Swapping residues in a nanobody against a PilZ domain protein

The target is a PilZ domain-containing protein from Thiotrichaceae.

Target sequence: MENEYPPRPPRKELLFYLNILDEKTHEPLGHLVNLSNEGMMIIITDKLSAFQKGQVKNVSLQLPDFDEFTKKFINLQVEIRWMKPDINPTLYRIGCYFVEINSDDLPIIKQVQDVLGF

Starting nanobody, numbered sequentially along the chain: QVQLVESGGGSVQAGGSLRLSCAASGKNFSIYAAGWFRQAPGKEREGVAALNSIDGTTYYADSVKGRFTVSLDNAKNTVYLQMNSLKPEDTALYYCAALVVRTSPSGRKSLRWYWGQGTQVTVSA

In silico complex, binder last:
């Protein structure tokens, strides 16, 4: 928190949600709401039983279908850290840390933040 | 192809108000999101306020919440920033920005930010 180094930019909220899928089954799990280099938050409507605190999950992030994104998906391994209701009572927010990211996909994580984040 | 033109900047005393406007023009474009960024001398550019054009959701930097209001006139492709209770710390070059979808003649789609030239806001004590 000291000014010896430039302050880190605030975490960017995504201007548009992206789909989060189960990596193996491709079943829709929820939507990505915000993202950093260390983790993500997703919002779900009806798949709460698919998430448990402490669980490690393999998920796919569906990327927007625009020229700037060269892949359709990236695969992420995440640990579920917390789960809580959203302001909208029909929704839940799920907080996750990244356990493992392919190094080739790190620039894509930044690209999502840069293009869709605020 | 897409041009963003800001207006409404200027000098004002602390506690005053200003309203910035940003008109977007061009061919064959759609705005997905639009907003305002600012950069003070010696500081990094920071997001100030934005909105999603699909559902109208708004986003604000903590430093401006309750004082600034962003809005969009869809019919005019114009984004506004109402700035109330201005402080000297709000002094900066303010940029309008829009996240724009364009479709090329070949049918390929791009999604990228377009930026205005900036308008200076100076708040004196």
């Amino acid at each position: 928190m000291e000014n010896e180094y430039p302050p880190r930019p605030p975490r960017k909220e995504l201007l548009f949600y992206l789909n989060i899928l189960d990596e193996k089954t491709h079943e829709p799990l929820g939507h990505l709401v915000n993202l950093s280099n260390e983790g993500m938050m997703i919002i779900i409507t009806d798949k709460l039983s698919a998430f448990q605190k402490g669980q490690v999950k393999n998920v796919s992030l569906q990327l927007p279908d625009f020229d700037e994104f060269t892949k359709k998906f990236i695969n992420l391994q995440v640990e579920i850290r917390w789960m809580k209701p959203d302001i909208n009572p029909t929704l839940y927010r799920i907080g996750c840390y990244f356990v493992e990211i392919n190094s080739d996909d790190l620039p894509i994580i930044k690209q999502v933040q840069d293009v869709l984040g605020f | 192809q897409v041009q963003l033109v800001e207006s409404g900047g200027g000098s004002v005393q602390a506690g005053g108000s200003l309203r910035l406007s940003c008109a977007a023009s061009g061919k064959n474009f759609s705005i997905y999101a639009a907003g305002w960024f600012r950069q003070a001398p010696g500081k990094e550019r920071e997001g100030v306020a934005a909105l999603n054009s699909i559902d109208g959701t708004t986003y604000y930097a903590d430093s401006v919440k309750g004082r600034f209001t962003v809005s969009l006139d869809n019919a005019k492709n114009t984004v506004y920033l109402q700035m109330n209770s201005l402080k000297p710390e709000d002094t900066a070059l303010y940029y309008c920005a829009a996240l724009v979808v364009r479709t090329s003649p070949s049918g390929r789609k791009s999604l990228r930010w377009y930026w205005g030239q900036g308008t200076q806001v100076t708040v004196s004590a």

Every structure and outcome here is a computed prediction, and none has been confirmed by experiment.

The first mutant changes leucine 111 to threonine in the binder's CDR3: predicted binding is far down from the starting design. Leu111 rests against the target's Phe66 and Val115, and its backbone forms a hydrogen bond with target Glu68. With threonine, no reliable bound arrangement emerges, so there are no new contacts to compare. A smaller, more polar side chain probably serves this hydrophobic spot poorly. The starting sequence remains the working design.

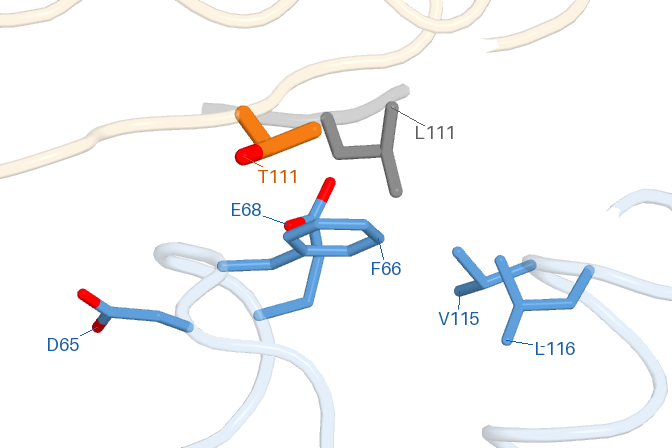
Leucine 111 to threonine near target Phe66, Glu68 and Val115, with the old side chain gray, the new one orange and target residues blue. The close-ups each come from a single predicted structure, whose polar contacts are dashed; the description keeps to bonds found in a majority of the models.

Following a swap of lysine 109 to arginine, also in CDR3, the complex is predicted to be more stable. Both residues lie against target Phe66 and make a backbone-to-backbone hydrogen bond with target Asp67. Elsewhere, the binder's Tyr59 gains a hydrogen bond to the backbone of target Leu15. Arginine's flat guanidinium group may suit an aromatic neighbor, though the unchanged local contacts do not establish that. Arg109 joins the working design.

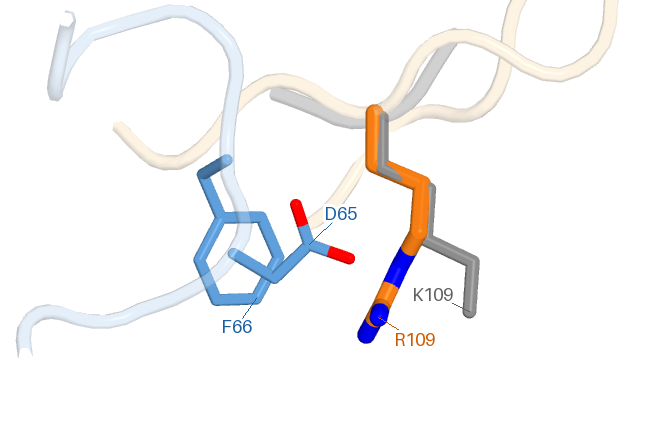
Lysine 109 to arginine beside target Asp65 and Phe66.

Under leucine 111 to isoleucine, predicted affinity for the target goes up. Isoleucine keeps leucine's contacts with target Phe66, Val115 and Glu68, and the binder's Trp113 now leans on Val115 too. The binder's Tyr32 loses touch with Phe66, and Tyr59 gives up its recently gained hydrogen bond. Isoleucine and threonine both branch close to the backbone, so the benefit seems to require a fully hydrophobic side chain as well as that shape. Ile111 is carried forward.

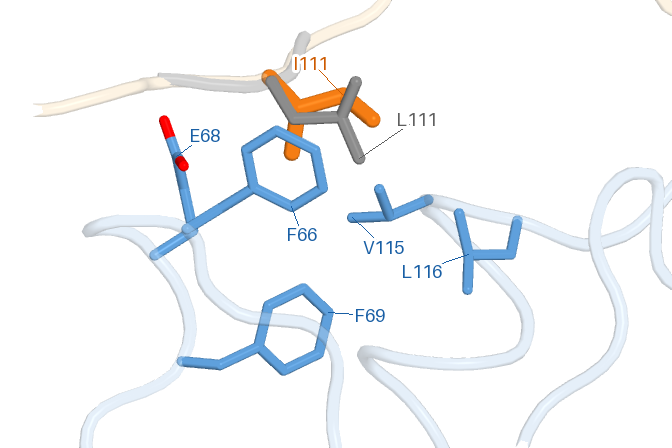
Leucine 111 to isoleucine among target Phe66, Glu68, Phe69, Val115 and Leu116.

Basically, changing tyrosine 32 to arginine in CDR1 pushes predicted binding downward. Arginine still reaches target Phe16, as tyrosine does, but the binder's Asn52 and Ile54 both lose contact with that ring, and Ile111 parts from target Val115. A flexible, charged side chain may support the cluster around Phe16 less well than an aromatic one. The working design keeps Tyr32.

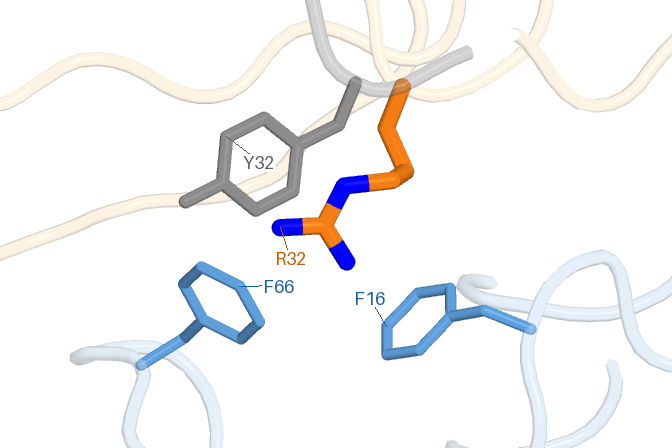
Tyrosine 32 to arginine near target Phe16 and Phe66.

The next mutant pairs tyrosine 32 to tryptophan with alanine 34 to methionine, both in CDR1: predicted binding is up on the working design. Tyr32 touches only target Phe16, whereas the larger tryptophan spans Phe16 and Phe66. Position 34 makes no consistent contact with the target as either residue. Bridging the phenylalanines is an appealing explanation, but methionine could help indirectly, and the swaps are not tested apart. Both enter the working design.

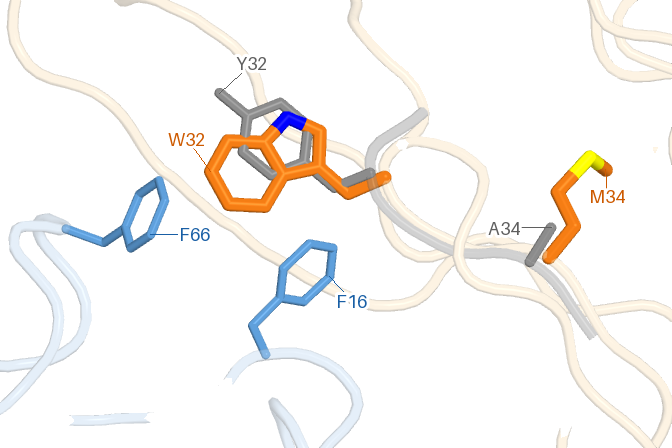
Tyrosine 32 to tryptophan and alanine 34 to methionine, with target Phe16 and Phe66.

Following tryptophan 32 to leucine together with isoleucine 111 to leucine, the modelled complex is less stable. Leu32 holds on to target Phe16 but no longer reaches Phe66, while Leu111 has the same partners as isoleucine. Leucine has already ranked below isoleucine at 111, so the shorter reach at 32 cannot take all the blame. Trp32 and Ile111 stay.

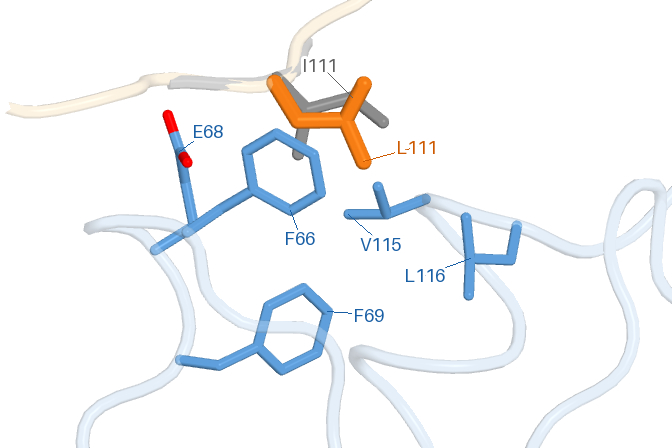
Isoleucine 111 to leucine amid target Phe66, Glu68, Val115 and Leu116.

Under leucine 99 to phenylalanine in CDR3, computed affinity drops sharply. Leu99 only grazes target Leu15, Phe16, Val115 and Leu116, and phenylalanine presses against them all. That looks like better packing, yet the binder's Ile111 loses target Val115, and Trp113 loses its hydrogen bond to the backbone of target Asp114. The ring probably takes up room that its neighbors need to sit properly. Leu99 is retained.

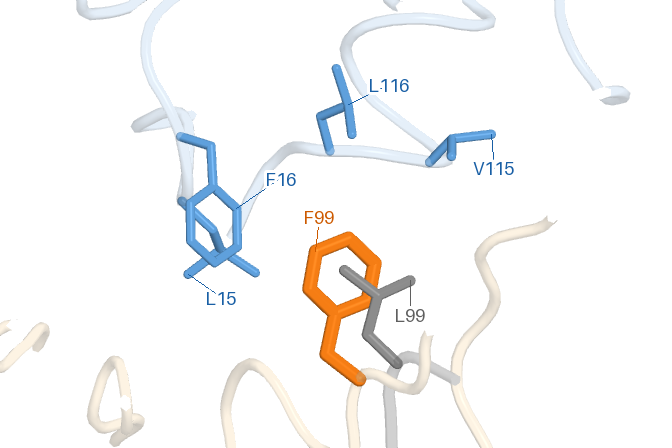
Leucine 99 to phenylalanine facing target Leu15, Phe16, Val115 and Leu116.

Swapping tyrosine 59 to leucine in CDR2 leaves predicted binding essentially where it is. Tyr59 lies across target Glu13, Leu15 and Phe118 and forms a hydrogen bond with the backbone of target Leu14. Leucine covers the same surface without the bond, and the binder's Leu99 settles closer to target Phe16. Nonpolar coverage seems to matter more here than the hydroxyl. With nothing gained, the working design keeps Tyr59.

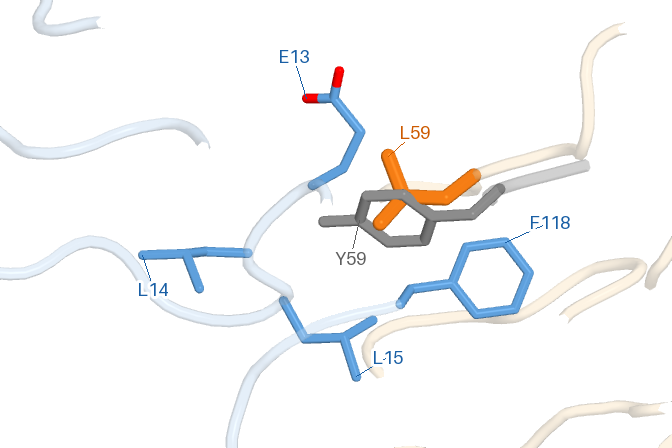
Tyrosine 59 to leucine beside target Glu13, Leu14, Leu15 and Phe118.

Asparagine 52 to aspartate, in the binder's CDR2, sends predicted binding far below that of the working design. Asn52 touches target Phe16 and makes a hydrogen bond to the backbone of target Leu15. Aspartate keeps the touch but loses the bond, and closer contact between the binder's Leu99 and Phe16 does not compensate. Although similar in shape, aspartate lacks the amide's hydrogen bond donor, and its charge is probably costly in these hydrophobic surroundings. Asn52 stays.

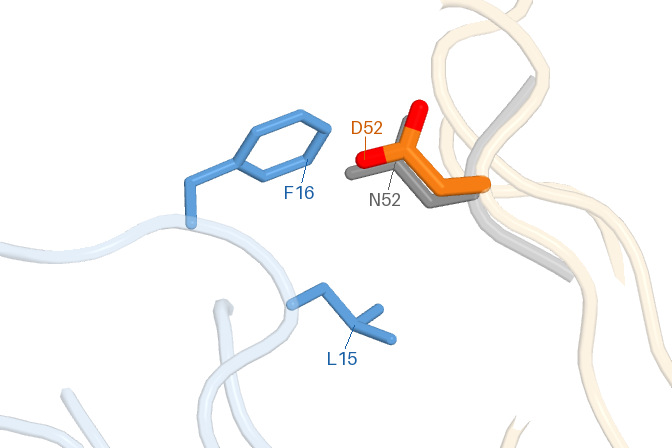
Asparagine 52 to aspartate next to target Leu15 and Phe16.

Following serine 110 to methionine in CDR3, the complex is predicted to be about equally stable. Serine skims target Phe66 and Glu68, and methionine adds only a glancing approach to target Asp67. The longer side chain apparently finds no pocket to fill, although the binder residues on either side are closely engaged. The swap is not kept.

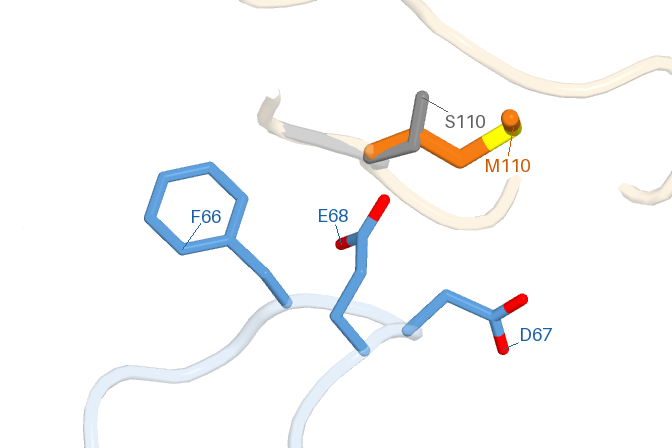
Serine 110 to methionine near target Phe66, Asp67 and Glu68.

Under alanine 50 to arginine in CDR2, predicted affinity falls steeply. The small Ala50 sits against target Phe118, and arginine extends to target Leu15 as well. The binder's Ala33 gains contact with Leu15 and Trp113 with Phe118, but Tyr59 loses both its contact with Leu15 and its hydrogen bond to target Leu14. A long, charged side chain probably crowds this nonpolar patch, whatever contacts it adds. The working design keeps Ala50.

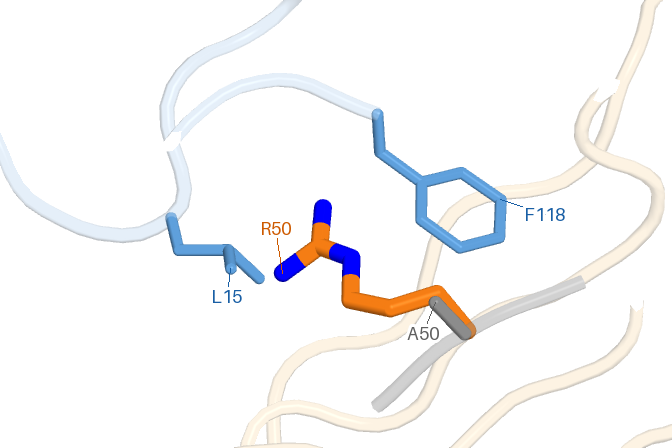
Alanine 50 to arginine with target Leu15 and Phe118.

Basically, tyrosine 59 to phenylalanine moves predicted binding neither way. Removing the hydroxyl removes the hydrogen bond to target Leu14, but the ring now touches that residue and still covers target Glu13, Leu15 and Phe118. This agrees with the leucine mutant: the bond appears dispensable as long as the surface stays covered. Tyr59 remains in place.

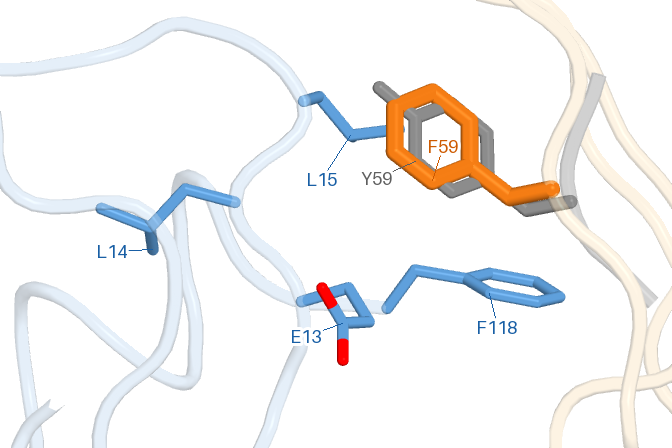
Tyrosine 59 to phenylalanine alongside target Glu13, Leu14, Leu15 and Phe118.

With asparagine 52 to leucine on the binder, predicted binding is down against the working design. Leucine contacts target Leu15 and Phe16 but cannot form asparagine's hydrogen bond to the Leu15 backbone. The binder's Ile54 also leaves Phe16, and Tyr59 loses its bond to target Leu14. The penalty is milder than with aspartate, which suggests that a nonpolar group is easier to accommodate than a negative charge, though neither replaces the amide. Asn52 is kept.

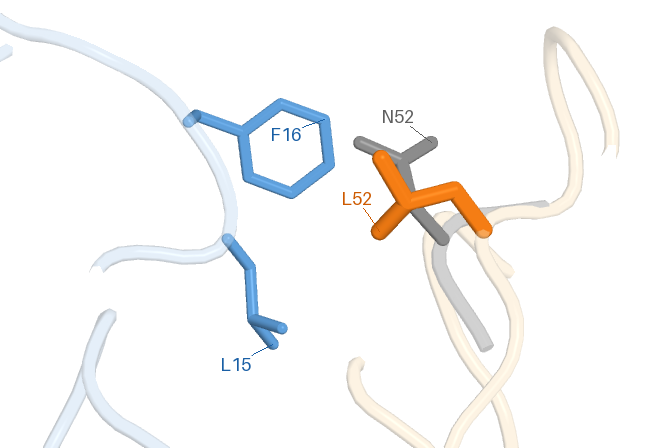
Asparagine 52 to leucine against target Leu15 and Phe16.

Following arginine 102 to glutamine in CDR3, the computed stability of the complex is about the same. Neither residue makes a lasting contact with the target, so this positive charge seems to contribute little. Belonging to a binding loop does not by itself put a side chain in the interface. The working design keeps Arg102.

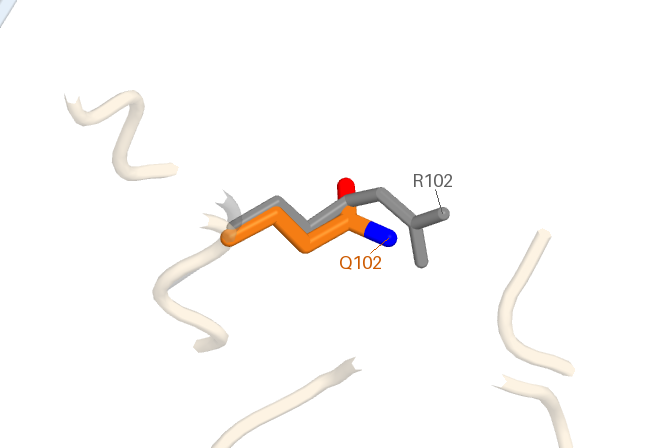
Arginine 102 to glutamine, with no target residue near enough to draw.

Under asparagine 52 to histidine combined with tyrosine 59 to asparagine, predicted affinity goes far down. Histidine preserves the hydrogen bond to target Leu15 and rests against that residue, but both it and the binder's Ile54 lose target Phe16. Asn59 reaches only target Phe118, giving up Glu13, Leu14 and Leu15. The swaps cannot be judged separately, but keeping the bond at 52 is evidently not enough when so much nearby packing goes. Neither is adopted.

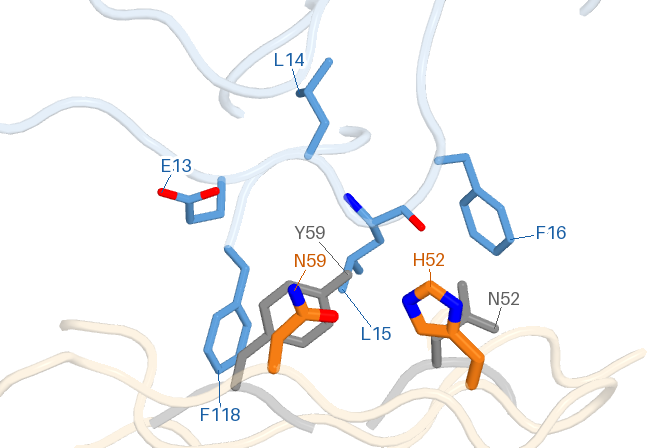
Tyrosine 59 to asparagine and asparagine 52 to histidine, with target Glu13, Leu14, Leu15, Phe16 and Phe118.

Changing isoleucine 54 to threonine in CDR2 along with leucine 99 to tyrosine pushes predicted binding steeply downward. Thr54 merely brushes target Phe16, where isoleucine makes firm contact. Tyr99 presses on target Leu15, Phe16, Val115 and Leu116 and forms hydrogen bonds to the backbone of the last two, while the binder's Ser110 gains one to target Glu68. However, the binder's Trp113 loses its bonds to target Asp114 and Val115, and Ile111 slips off Val115. This echoes phenylalanine at 99 and suggests crowding again, though Thr54 may add to the loss. Both swaps are dropped.

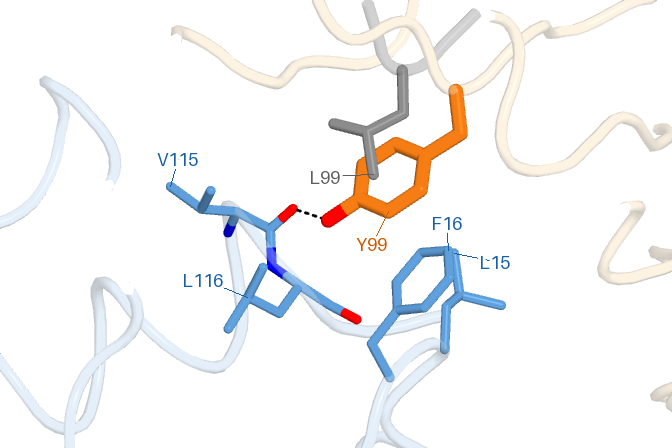
Leucine 99 to tyrosine facing target Leu15, Phe16, Val115 and Leu116.

Isoleucine 111 to aspartate on the binder: predicted binding is far below that of the working design. The nanobody adopts a different pose, in which Asp111 forms a salt bridge with target Arg93 in place of the contacts with Phe66, Val115 and Glu68. The salt bridge belongs to a much poorer arrangement, and the likely lesson is that the original hydrophobic site rejects a charge. Ile111 stays.

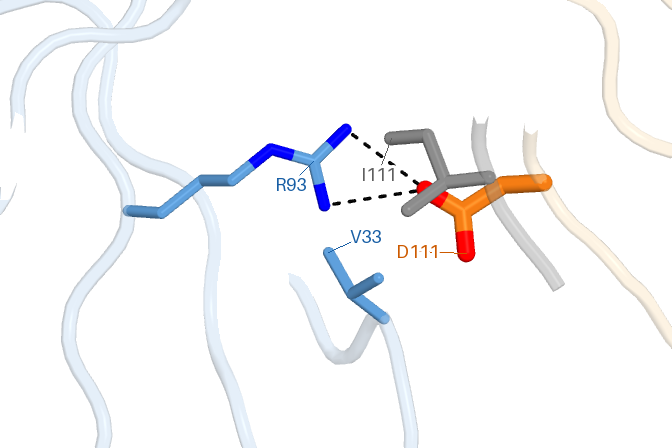
Isoleucine 111 to aspartate, with the old binder overlaid on the new pose and target Val33 and Arg93 drawn.

Following asparagine 52 to isoleucine and tyrosine 59 to tryptophan, the complex is predicted to be much less stable. Ile52 touches target Leu15 and Phe16 without asparagine's hydrogen bond, and the binder's Ile54 loses Phe16, much as with leucine at 52. Trp59, despite its size, keeps only target Phe118 of tyrosine's partners. Either swap could drive the loss, and the working design takes neither.

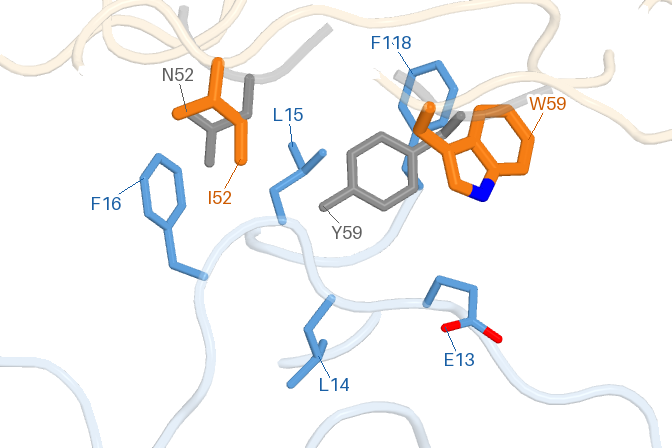
Tyrosine 59 to tryptophan and asparagine 52 to isoleucine, with target Glu13, Leu14, Leu15, Phe16 and Phe118.

The best design overall carries tyrosine 32 to tryptophan, alanine 34 to methionine, lysine 109 to arginine and leucine 111 to isoleucine. It is predicted to bind far better than the starting nanobody, and its interface is modelled with confidence.

Final sequence: QVQLVESGGGSVQAGGSLRLSCAASGKNFSIWAMGWFRQAPGKEREGVAALNSIDGTTYYADSVKGRFTVSLDNAKNTVYLQMNSLKPEDTALYYCAALVVRTSPSGRRSIRWYWGQGTQVTVSA

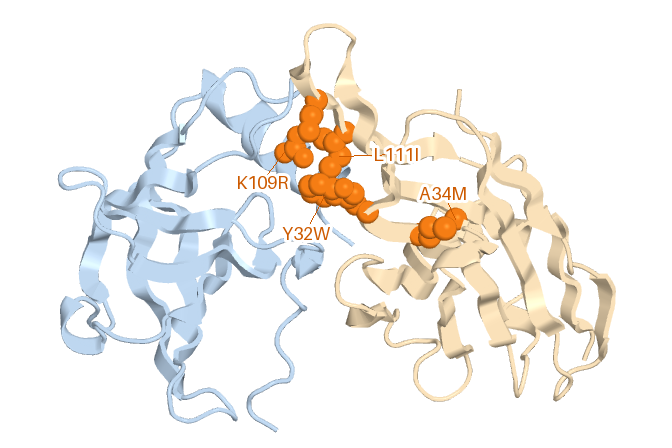
The whole final complex, with the target pale blue, the binder pale orange and side chains that differ from the start as orange spheres.

For this target, the predictions favor a binder that covers Leu15, Phe16, Phe66, Val115 and Phe118 with well-fitted, mostly hydrophobic side chains and makes hydrogen bonds to the nearby backbone. On the binder, they favor isoleucine at 111, arginine at 109 and tryptophan at 32, the last introduced together with Met34. Position 52 does best as asparagine, which both bonds to target Leu15 and touches Phe16, beside the binder's Ile54. Position 59 accepts tyrosine, phenylalanine or leucine, and the swaps tried at 102 and 110 make little difference.

Several binder residues support the interface without being varied: Phe37 against target Phe118, Val101 against Phe66, Arg108 in a salt bridge with Asp67, and Trp113 against Leu15 and bonded to the backbone of Asp114 and Val115. The predictions argue against polar or charged residues at 111, arginine at 32 or in place of the small Ala50, losing the amide at 52, and aromatic rings in place of Leu99. Above all, they disfavor extra bulk that gains contacts for one residue while displacing its neighbors.